# A minibinder at the helical face of a DUF86 protein

The target was a bacterial DUF86 domain-containing protein.

Target sequence: MSIRHDRDLLEDIISSIEKIESYCEELNYSEFLNDSKTQDAIIRNKEIIGEAVSRVSIELKDNHPEIPWNNIKGTRNRLIHDYSGVNLDILWNIVKDDLPDLYLKITKIK

Its site was mostly helical. One side offered N28, Y29 and S30, while the other ran from D89 through I90, W92, N93 and K96 to the acidic D97 and D98. An 86-residue minibinder covered this surface with the face of a β-sheet.

Starting binder: MYEELERLLERYGLEAVIIPIENGYIVRYTDGDLLGFMWFREVNGRVTKGYIEVVTKRKRIAFYLYPNQTIEAIVRIYVDVIREVQ

Here is the predicted structure of the unmutated complex.
């Protein structure tokens, strides 16, 4: 029962990562820092990823300890706490490290 | 490890902002229109993964770091890339 729901959640995660990659295509660090619309779109899709991760079953998470389930959720909280000046360096790190890493791992789940 | 990274950056003459992240750091550098962005993760002083991007209006160099390098080695690479772009 929960296995099919988990697969829908994983597909949502994959789709949201792909959207972020598309938004950042051909964008360098300087351009990113000056593009508030793209910044907002990345943050929104990261929130979608975090929500989907929170709904993934404990069974699937236990079967895939290589995926940093708790870290994905925690990064959302740090960005929210720095609301008046989103830490853009942390956001760019998420784009360049956390999301590509998660994408590779999630796409390997059967 | 923050203090060691700070001393290394100072030794190479980089006035950079160090931002702690999980199991690593971001090192941001600014000089006029030149922007430097390095992040790395490490375990016991050895880099597990990392990334360097240095950009001006005219030039961009960006690449991922090979694992198992020391922190000093990646700082030297970062400095070299910054100087290359300048």
């Amino acid at each position: 029962m929960s296995i099919r729901h988990d697969r829908d959640l994983l597909e949502d995660i994959i789709s949201s990562i792909e959207k972020i990659e598309s938004y950042c295509e051909e964008l360098n660090y300087s351009e990113f820092l000056n593009d508030s619309k793209t910044q907002d779109a990345i943050i929104r899709n990261k929130e979608i990823i975090g929500e989907a991760v929170s709904r993934v079953s404990i069974e699937l998470k236990d079967n895939h300890p290589e995926i940093p389930w708790n870290n994905i959720k925690g990064t959302r909280n740090r960005l929210i706490h720095d609301y008046s000046g989103v830490n853009l360096d942390i956001l760019w790190n998420i784009v360049k490290d956390d999301l590509p890493d998660l994408y590779l791992k999630i796409t390997k789940i059967k | 490890m923050y203090e060691e990274l700070e001393r290394l950056l100072e030794r190479y003459g980089l006035e950079a902002v160090i931002i702690p992240i999980e199991n690593g750091y971001i090192v941001r550098y600014t000089d006029g229109d030149l922007l430097g962005f390095m992040w790395f993760r490490e375990v016991n002083g050895r880099v597990t993964k990392g990334y360097i991007e240095v950009v001006t209006k005219r030039k961009r160099i960006a690449f991922y770091l090979y694992p198992n390098q020391t922190i000093e080695a990646i700082v030297r690479i970062y400095v070299d890339v910054i100087r290359e772009v300048q």

All structures and binding outcomes here were computational estimates, and none was measured. Each mutant carried one or more swaps in the binder and was compared with the reference, the best design up to that point.

## The central strands

The mutant containing W39F, V55E, R58N and Y64R was predicted to bind more loosely than the starting design. On strand 3, F39 still lay against target N93 and D97. E55 gained a hydrogen bond to the backbone of target S30 but gave up valine's contact with target N28. R64 kept the hydrogen bond to the target K96 backbone, and loop position 58 had no steady partner either way. These modest changes singled out no culprit.

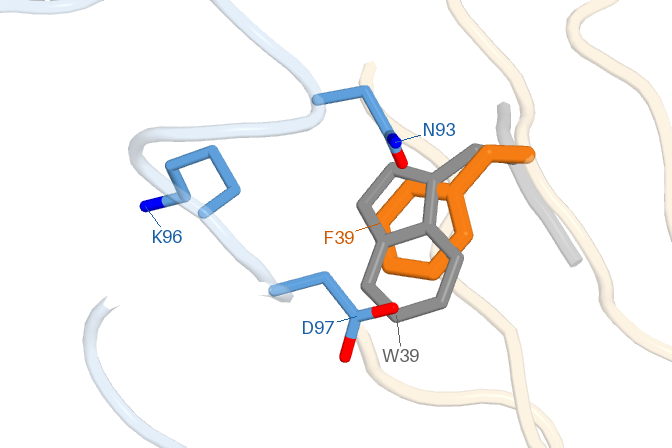
W39F beside target N93, K96 and D97, with the old side chain gray, the new one orange and the target's residues blue. Only one of the repeated predictions is pictured each time, with dashes for its possible hydrogen bonds; only those that persist from model to model count as bonds in the text.

L35F left the modelled hold on the target looser. The leucine on strand 3 had rested against target Y29 and S30, and the larger phenylalanine also reached target L33, while binder E53 picked up target N28. The added contacts did not explain the loss.

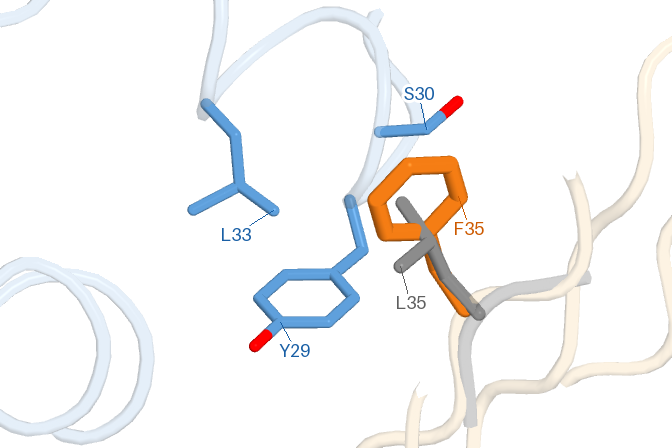
L35F with target Y29, S30 and L33.

For F37P, predicted binding deteriorated sharply, and no reliable bound arrangement emerged. F37 had sat in the middle of strand 3, against target Y29, D89, W92 and N93. Proline removed that broad ring and also lacks the backbone NH used in strand pairing, so both the interface and the sheet may have suffered.

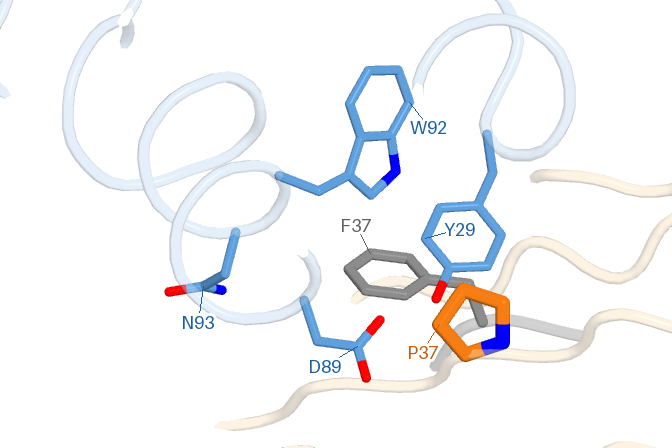
F37P with target Y29, D89, W92 and N93.

The sequence containing T30I, L35V, W39N and V55D was expected to bind far more loosely. V35 still met target Y29 and S30, and I30, like the threonine, had no steady partner. N39 hydrogen-bonded to target N93 but no longer covered target D97. D55 traded contact with target S30 for a hydrogen bond to the target Y29 backbone. The new polar bonds may have been poor compensation for lost nonpolar surface.

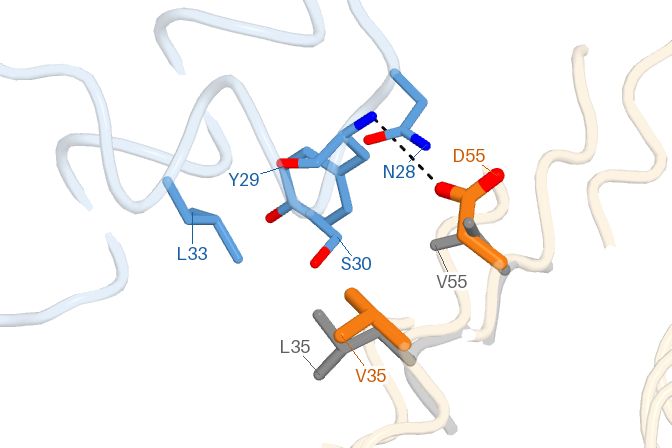
L35V and V55D with target N28, Y29, S30 and L33.

E22D, G36A, E53D and Y64K together left the computed hold much looser, with the binder's placement uncertain. On strand 4, E53 had hydrogen-bonded to target W92 and the target Y29 backbone, a span that aspartate might be too short to cover. But E22 had also bonded to target N71, Y64 had bonded to the target K96 backbone, and G36 had grazed target Y29, so the cause stayed open.

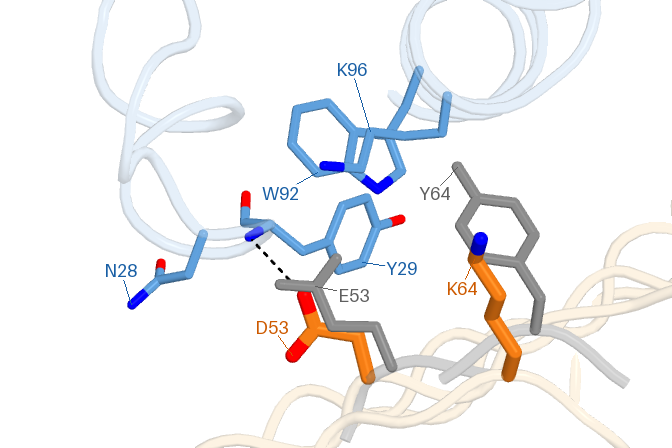
E53D and Y64K with target N28, Y29, W92 and K96.

## Strand 5 and target K96

With R60H, predicted binding improved. The arginine had touched target N28 while holding its positive charge close to target K96. Histidine, shorter and mostly neutral, kept the N28 contact without that pairing of like charges, so relief of repulsion was the likely explanation. This mutant became the reference.

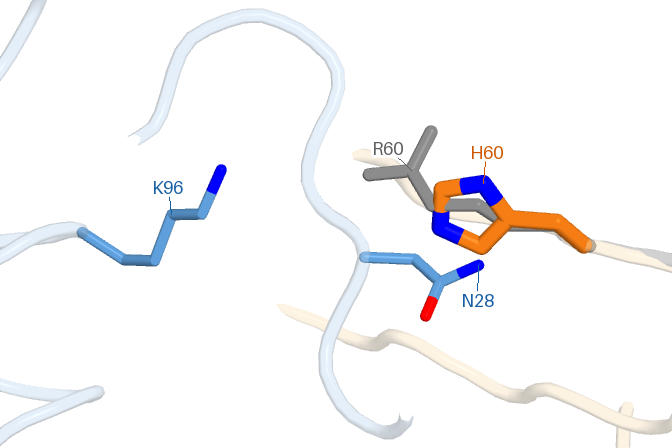
R60H with target N28 and K96.

## The face opposite target D89 to D98

The mutant containing I19F, G36R, F37G and R41N was predicted to bind far more loosely and could not be placed with confidence. It lost the central ring at 37, along with the arginine that had formed salt bridges to target D97 and D98. It also added bulk at 36, beside target Y29, and at 19, where isoleucine had met target V86, D89 and I90. Any of these could have mattered.

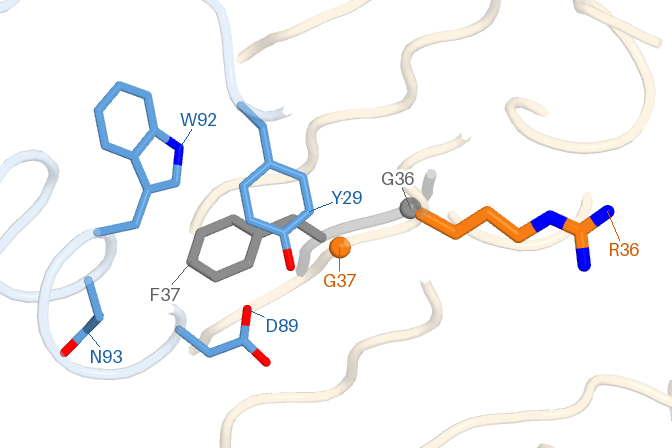
F37G and G36R laid onto the earlier design's pose, with target Y29, D89, W92 and N93.

I21T, E22D, F37V and Y64H left the modelled hold much looser. V37 reached only target Y29, abandoning target D89, W92 and N93, which again suggested a need for a large side chain there. H64 lost the bond to the target K96 backbone, and T21 lost a faint touch on target N93. D22 exchanged its bond to target N71 for a salt bridge with target R78, and binder R41 gained target D101 while losing its bond to target N93. The new salt bridges did not rescue the design.

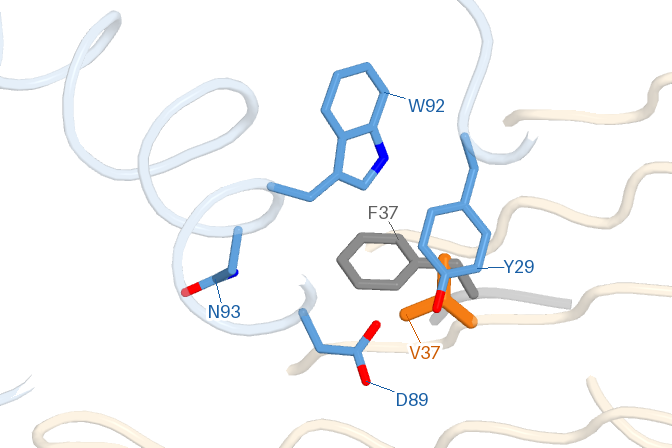
F37V with target Y29, D89, W92 and N93.

For G36Y, R41Y, Y51F and E53D, expected binding fell steeply, and the complex became uncertain. Tyrosine at 41 could not supply a positive charge to the target's aspartates, and the shortened acid at 53 again risked the bonds to target Y29 and W92. Y51F removed only a hydroxyl from the ring against target K96, whereas G36Y added considerable bulk. Their effects could not be separated.

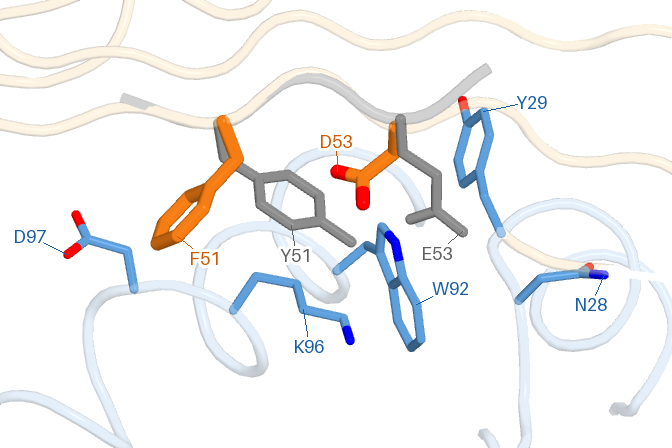
E53D and Y51F laid onto the earlier design's pose, with target N28, Y29, W92, K96 and D97.

The sequence containing I19E, R28K, L35M and R41M was computed to bind far more loosely, without a dependable binding geometry. I19E put an acid where a nonpolar side chain had met target D89, inviting repulsion, and R41M removed the charge facing target D97 and D98. The other swaps were chemically milder, though R28 had bridged to target D89 and L35 had touched target Y29 and S30.

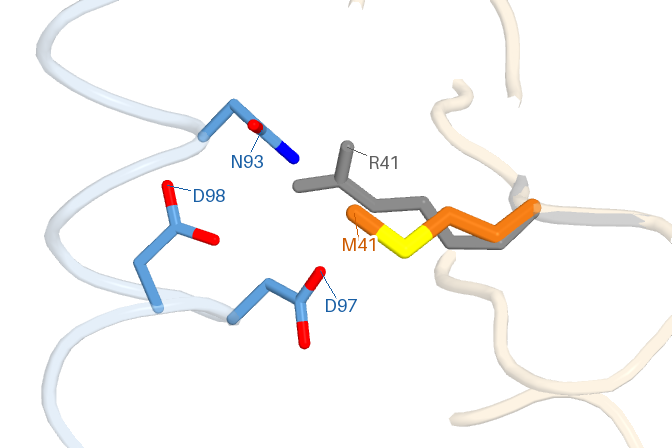
R41M laid onto the earlier design's pose, with target N93, D97 and D98.

W39F alone left the predicted hold much looser and the binder's position unresolved. Tryptophan had covered target N93 and D97, and a smaller ring might cover them less well. Yet F39 had kept both contacts in the first mutant, so size was at best a partial explanation.

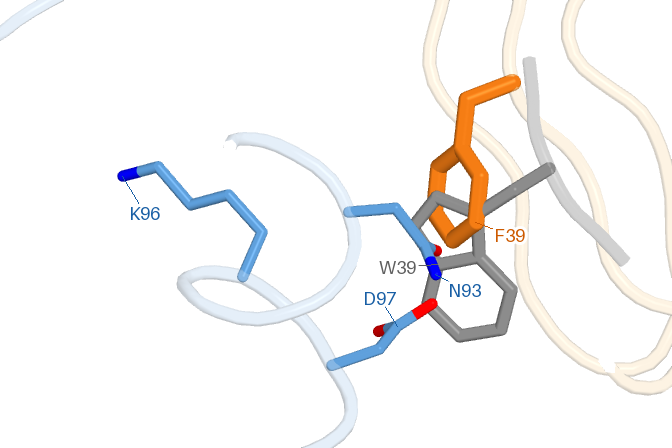
W39F with target N93, K96 and D97.

## The patch around target Y29 and its flanks

With E22N, T30I, L35F and W39F together, predicted binding improved. F35 spanned target Y29, S30 and L33, while I30 on the neighbouring strand brushed target Y29 and L33. F39 met target K96 as well as N93 and D97, and N22 only skimmed target N71. Elsewhere in the binder, R28 gained contact with target Y29, K49 bonded to the target D97 backbone, and R41 added a salt bridge to target D101 while losing its bond to target N93.

L35F and W39F had each lowered predicted binding when tried alone, so their value apparently depended on the surrounding sequence. Perhaps I30 and F35 formed a better nonpolar patch together, but no single swap could be credited. All four were carried forward in the new reference.

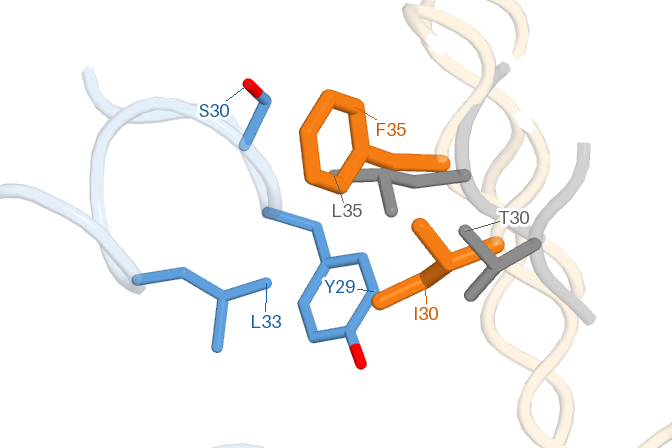
L35F and T30I with target Y29, S30 and L33.

The mutant containing I30Y, F35M, F39L and E53Q was expected to bind far more loosely and found no convincing placement. It removed the rings facing target L33 and K96 and enlarged position 30 near target Y29. Glutamine kept the length of E53 but changed its charge and hydrogen-bonding pattern beside target Y29 and W92. The blame could have been shared.

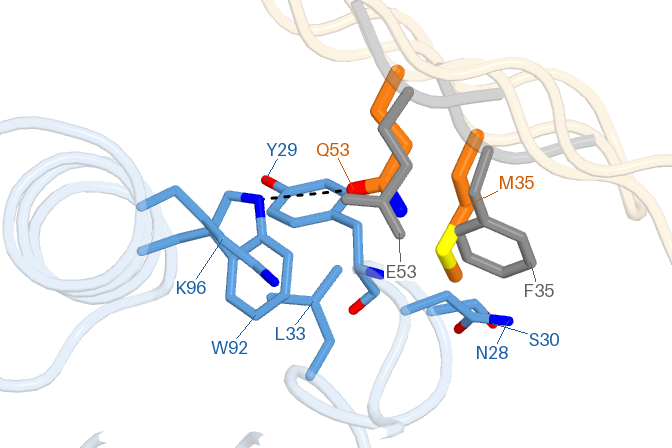
E53Q and F35M with target N28, Y29, S30, L33, W92 and K96.

I26H, R28L, I30V and Y51H left the computed hold much looser, with no trustworthy model of the complex. On strand 2, I26 had fitted against target D89, I90 and N93, and R28 had paired with target D89. Making the first polar and the second uncharged plausibly spoiled that match. The light contacts at 30 and the ring against target K96 were altered too.

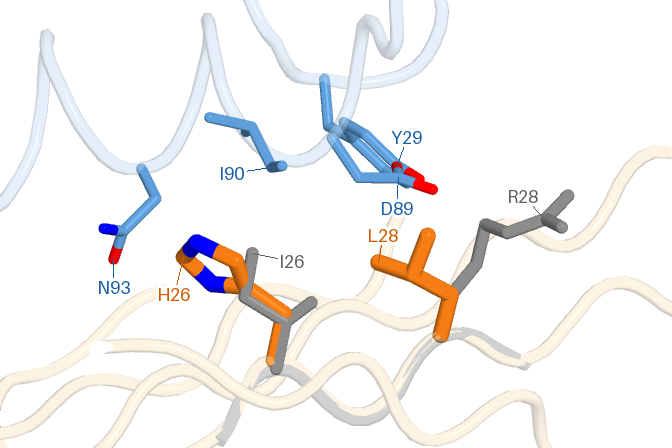
I26H and R28L laid onto the earlier design's pose, with target Y29, D89, I90 and N93.

For I19T, F35L, V55E and I74V, predicted binding deteriorated greatly. T19 lost target D89 and I90, L35 lost target Y29, S30 and L33, and E55 lost target N28 and S30. Position 74, in a binder helix, had no steady partner before or after. Since L35 and E55 had both touched the target in earlier designs, the losses suggested a broader shift in how the binder sat.

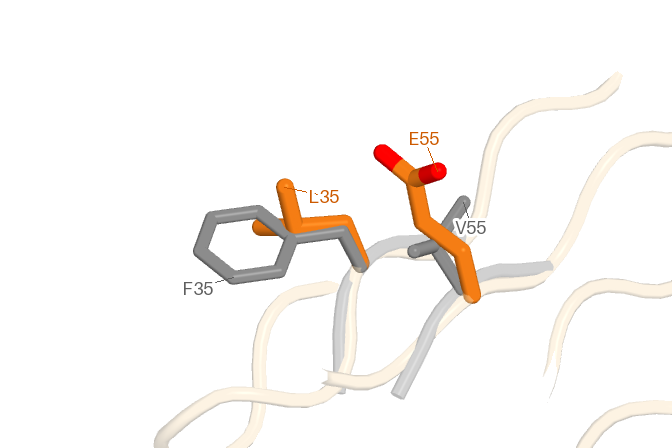
V55E and F35L, with the old binder laid onto the new pose and no target residue close enough to draw.

The sequence containing N22E, D31K, F35I and H60R was modelled as binding far more loosely. E22 restored the hydrogen bond to target N71, I35 still touched target Y29, S30 and L33, and position 31 made no steady contact. R60 lost target N28 and returned a positive charge to the vicinity of target K96. That fitted the earlier lesson about repulsion, though the other swaps may have contributed.

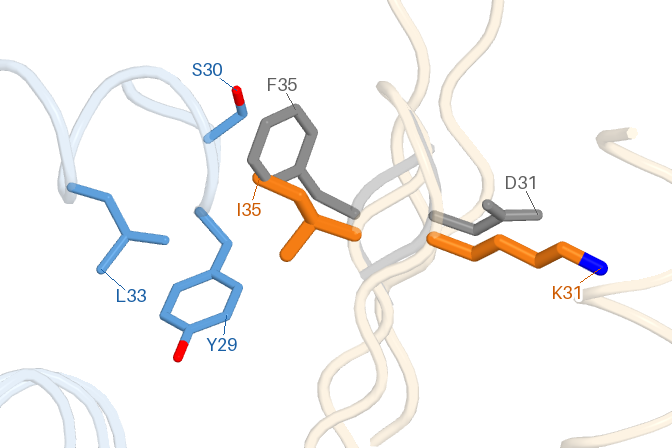
F35I and D31K with target Y29, S30 and L33.

## The loop before strand 2, and strand 3

N23D left the predicted hold about as it was. Neither asparagine nor aspartate made steady target contact from this loop, which probably explained the indifference to charge. The swap was not kept.

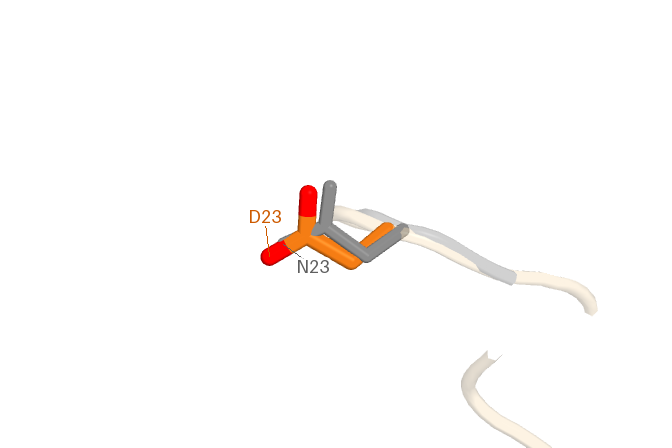
N23D, with no target residue close enough to draw.

With F35Y, expected binding dropped sharply, and the binder could no longer be positioned reliably. Tyrosine added just a hydroxyl to the ring that had lain against target Y29, S30 and L33. That group may have been crowded, or buried without a hydrogen-bonding partner.

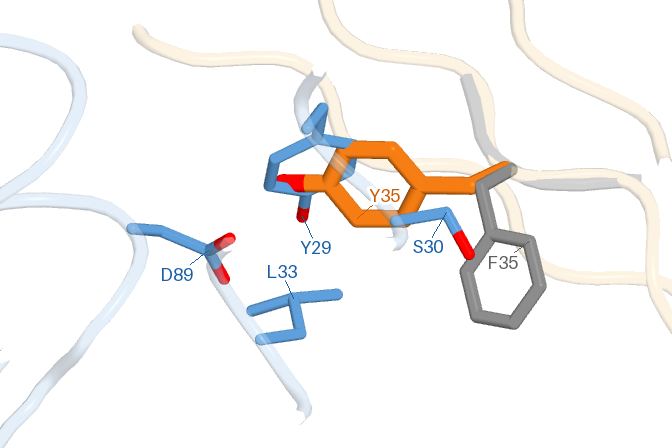
F35Y laid onto the earlier design's pose, with target Y29, S30, L33 and D89.

## What the target asked of a binder

The best design carried E22N, T30I, L35F, W39F and R60H. It was predicted to bind far better than the start, with a confidently modelled interface.

Final binder: MYEELERLLERYGLEAVIIPINNGYIVRYIDGDLFGFMFFREVNGRVTKGYIEVVTKRKHIAFYLYPNQTIEAIVRIYVDVIREVQ

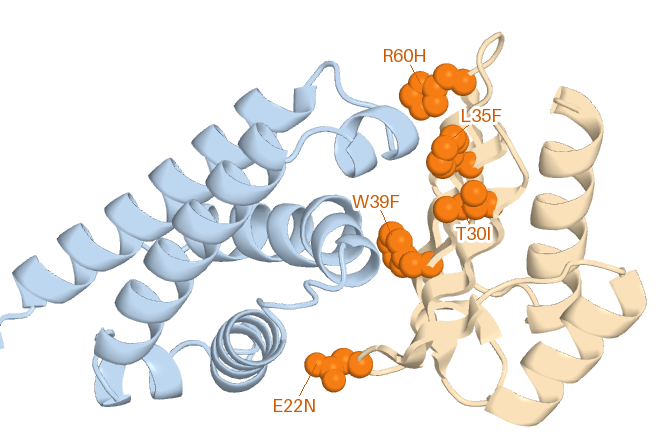
The whole final complex, with the target pale blue, the binder pale orange and the side chains that differ from the start as orange spheres.

The predictions favored an aromatic core on strand 3, with F37 against target Y29 and W92. F35 and F39 flanked it, but were favored only in combination with N22 and I30. Nonpolar I19 and I26 covered target I90, and V55 met target N28 and S30.

Around that core, the models favored positive charges facing the target's acids: R28 at D89, and R41 and K49 toward D97 and D101. E53 bonded to target Y29 and W92, while Y51 and Y64 engaged target K96. These preferences were less certain, because those positions changed only in groups or, for K49, never.

The clearest things to avoid, according to the single-swap predictions, were proline at 37, tyrosine at 35, and arginine at 60 near target K96, where histidine fared better.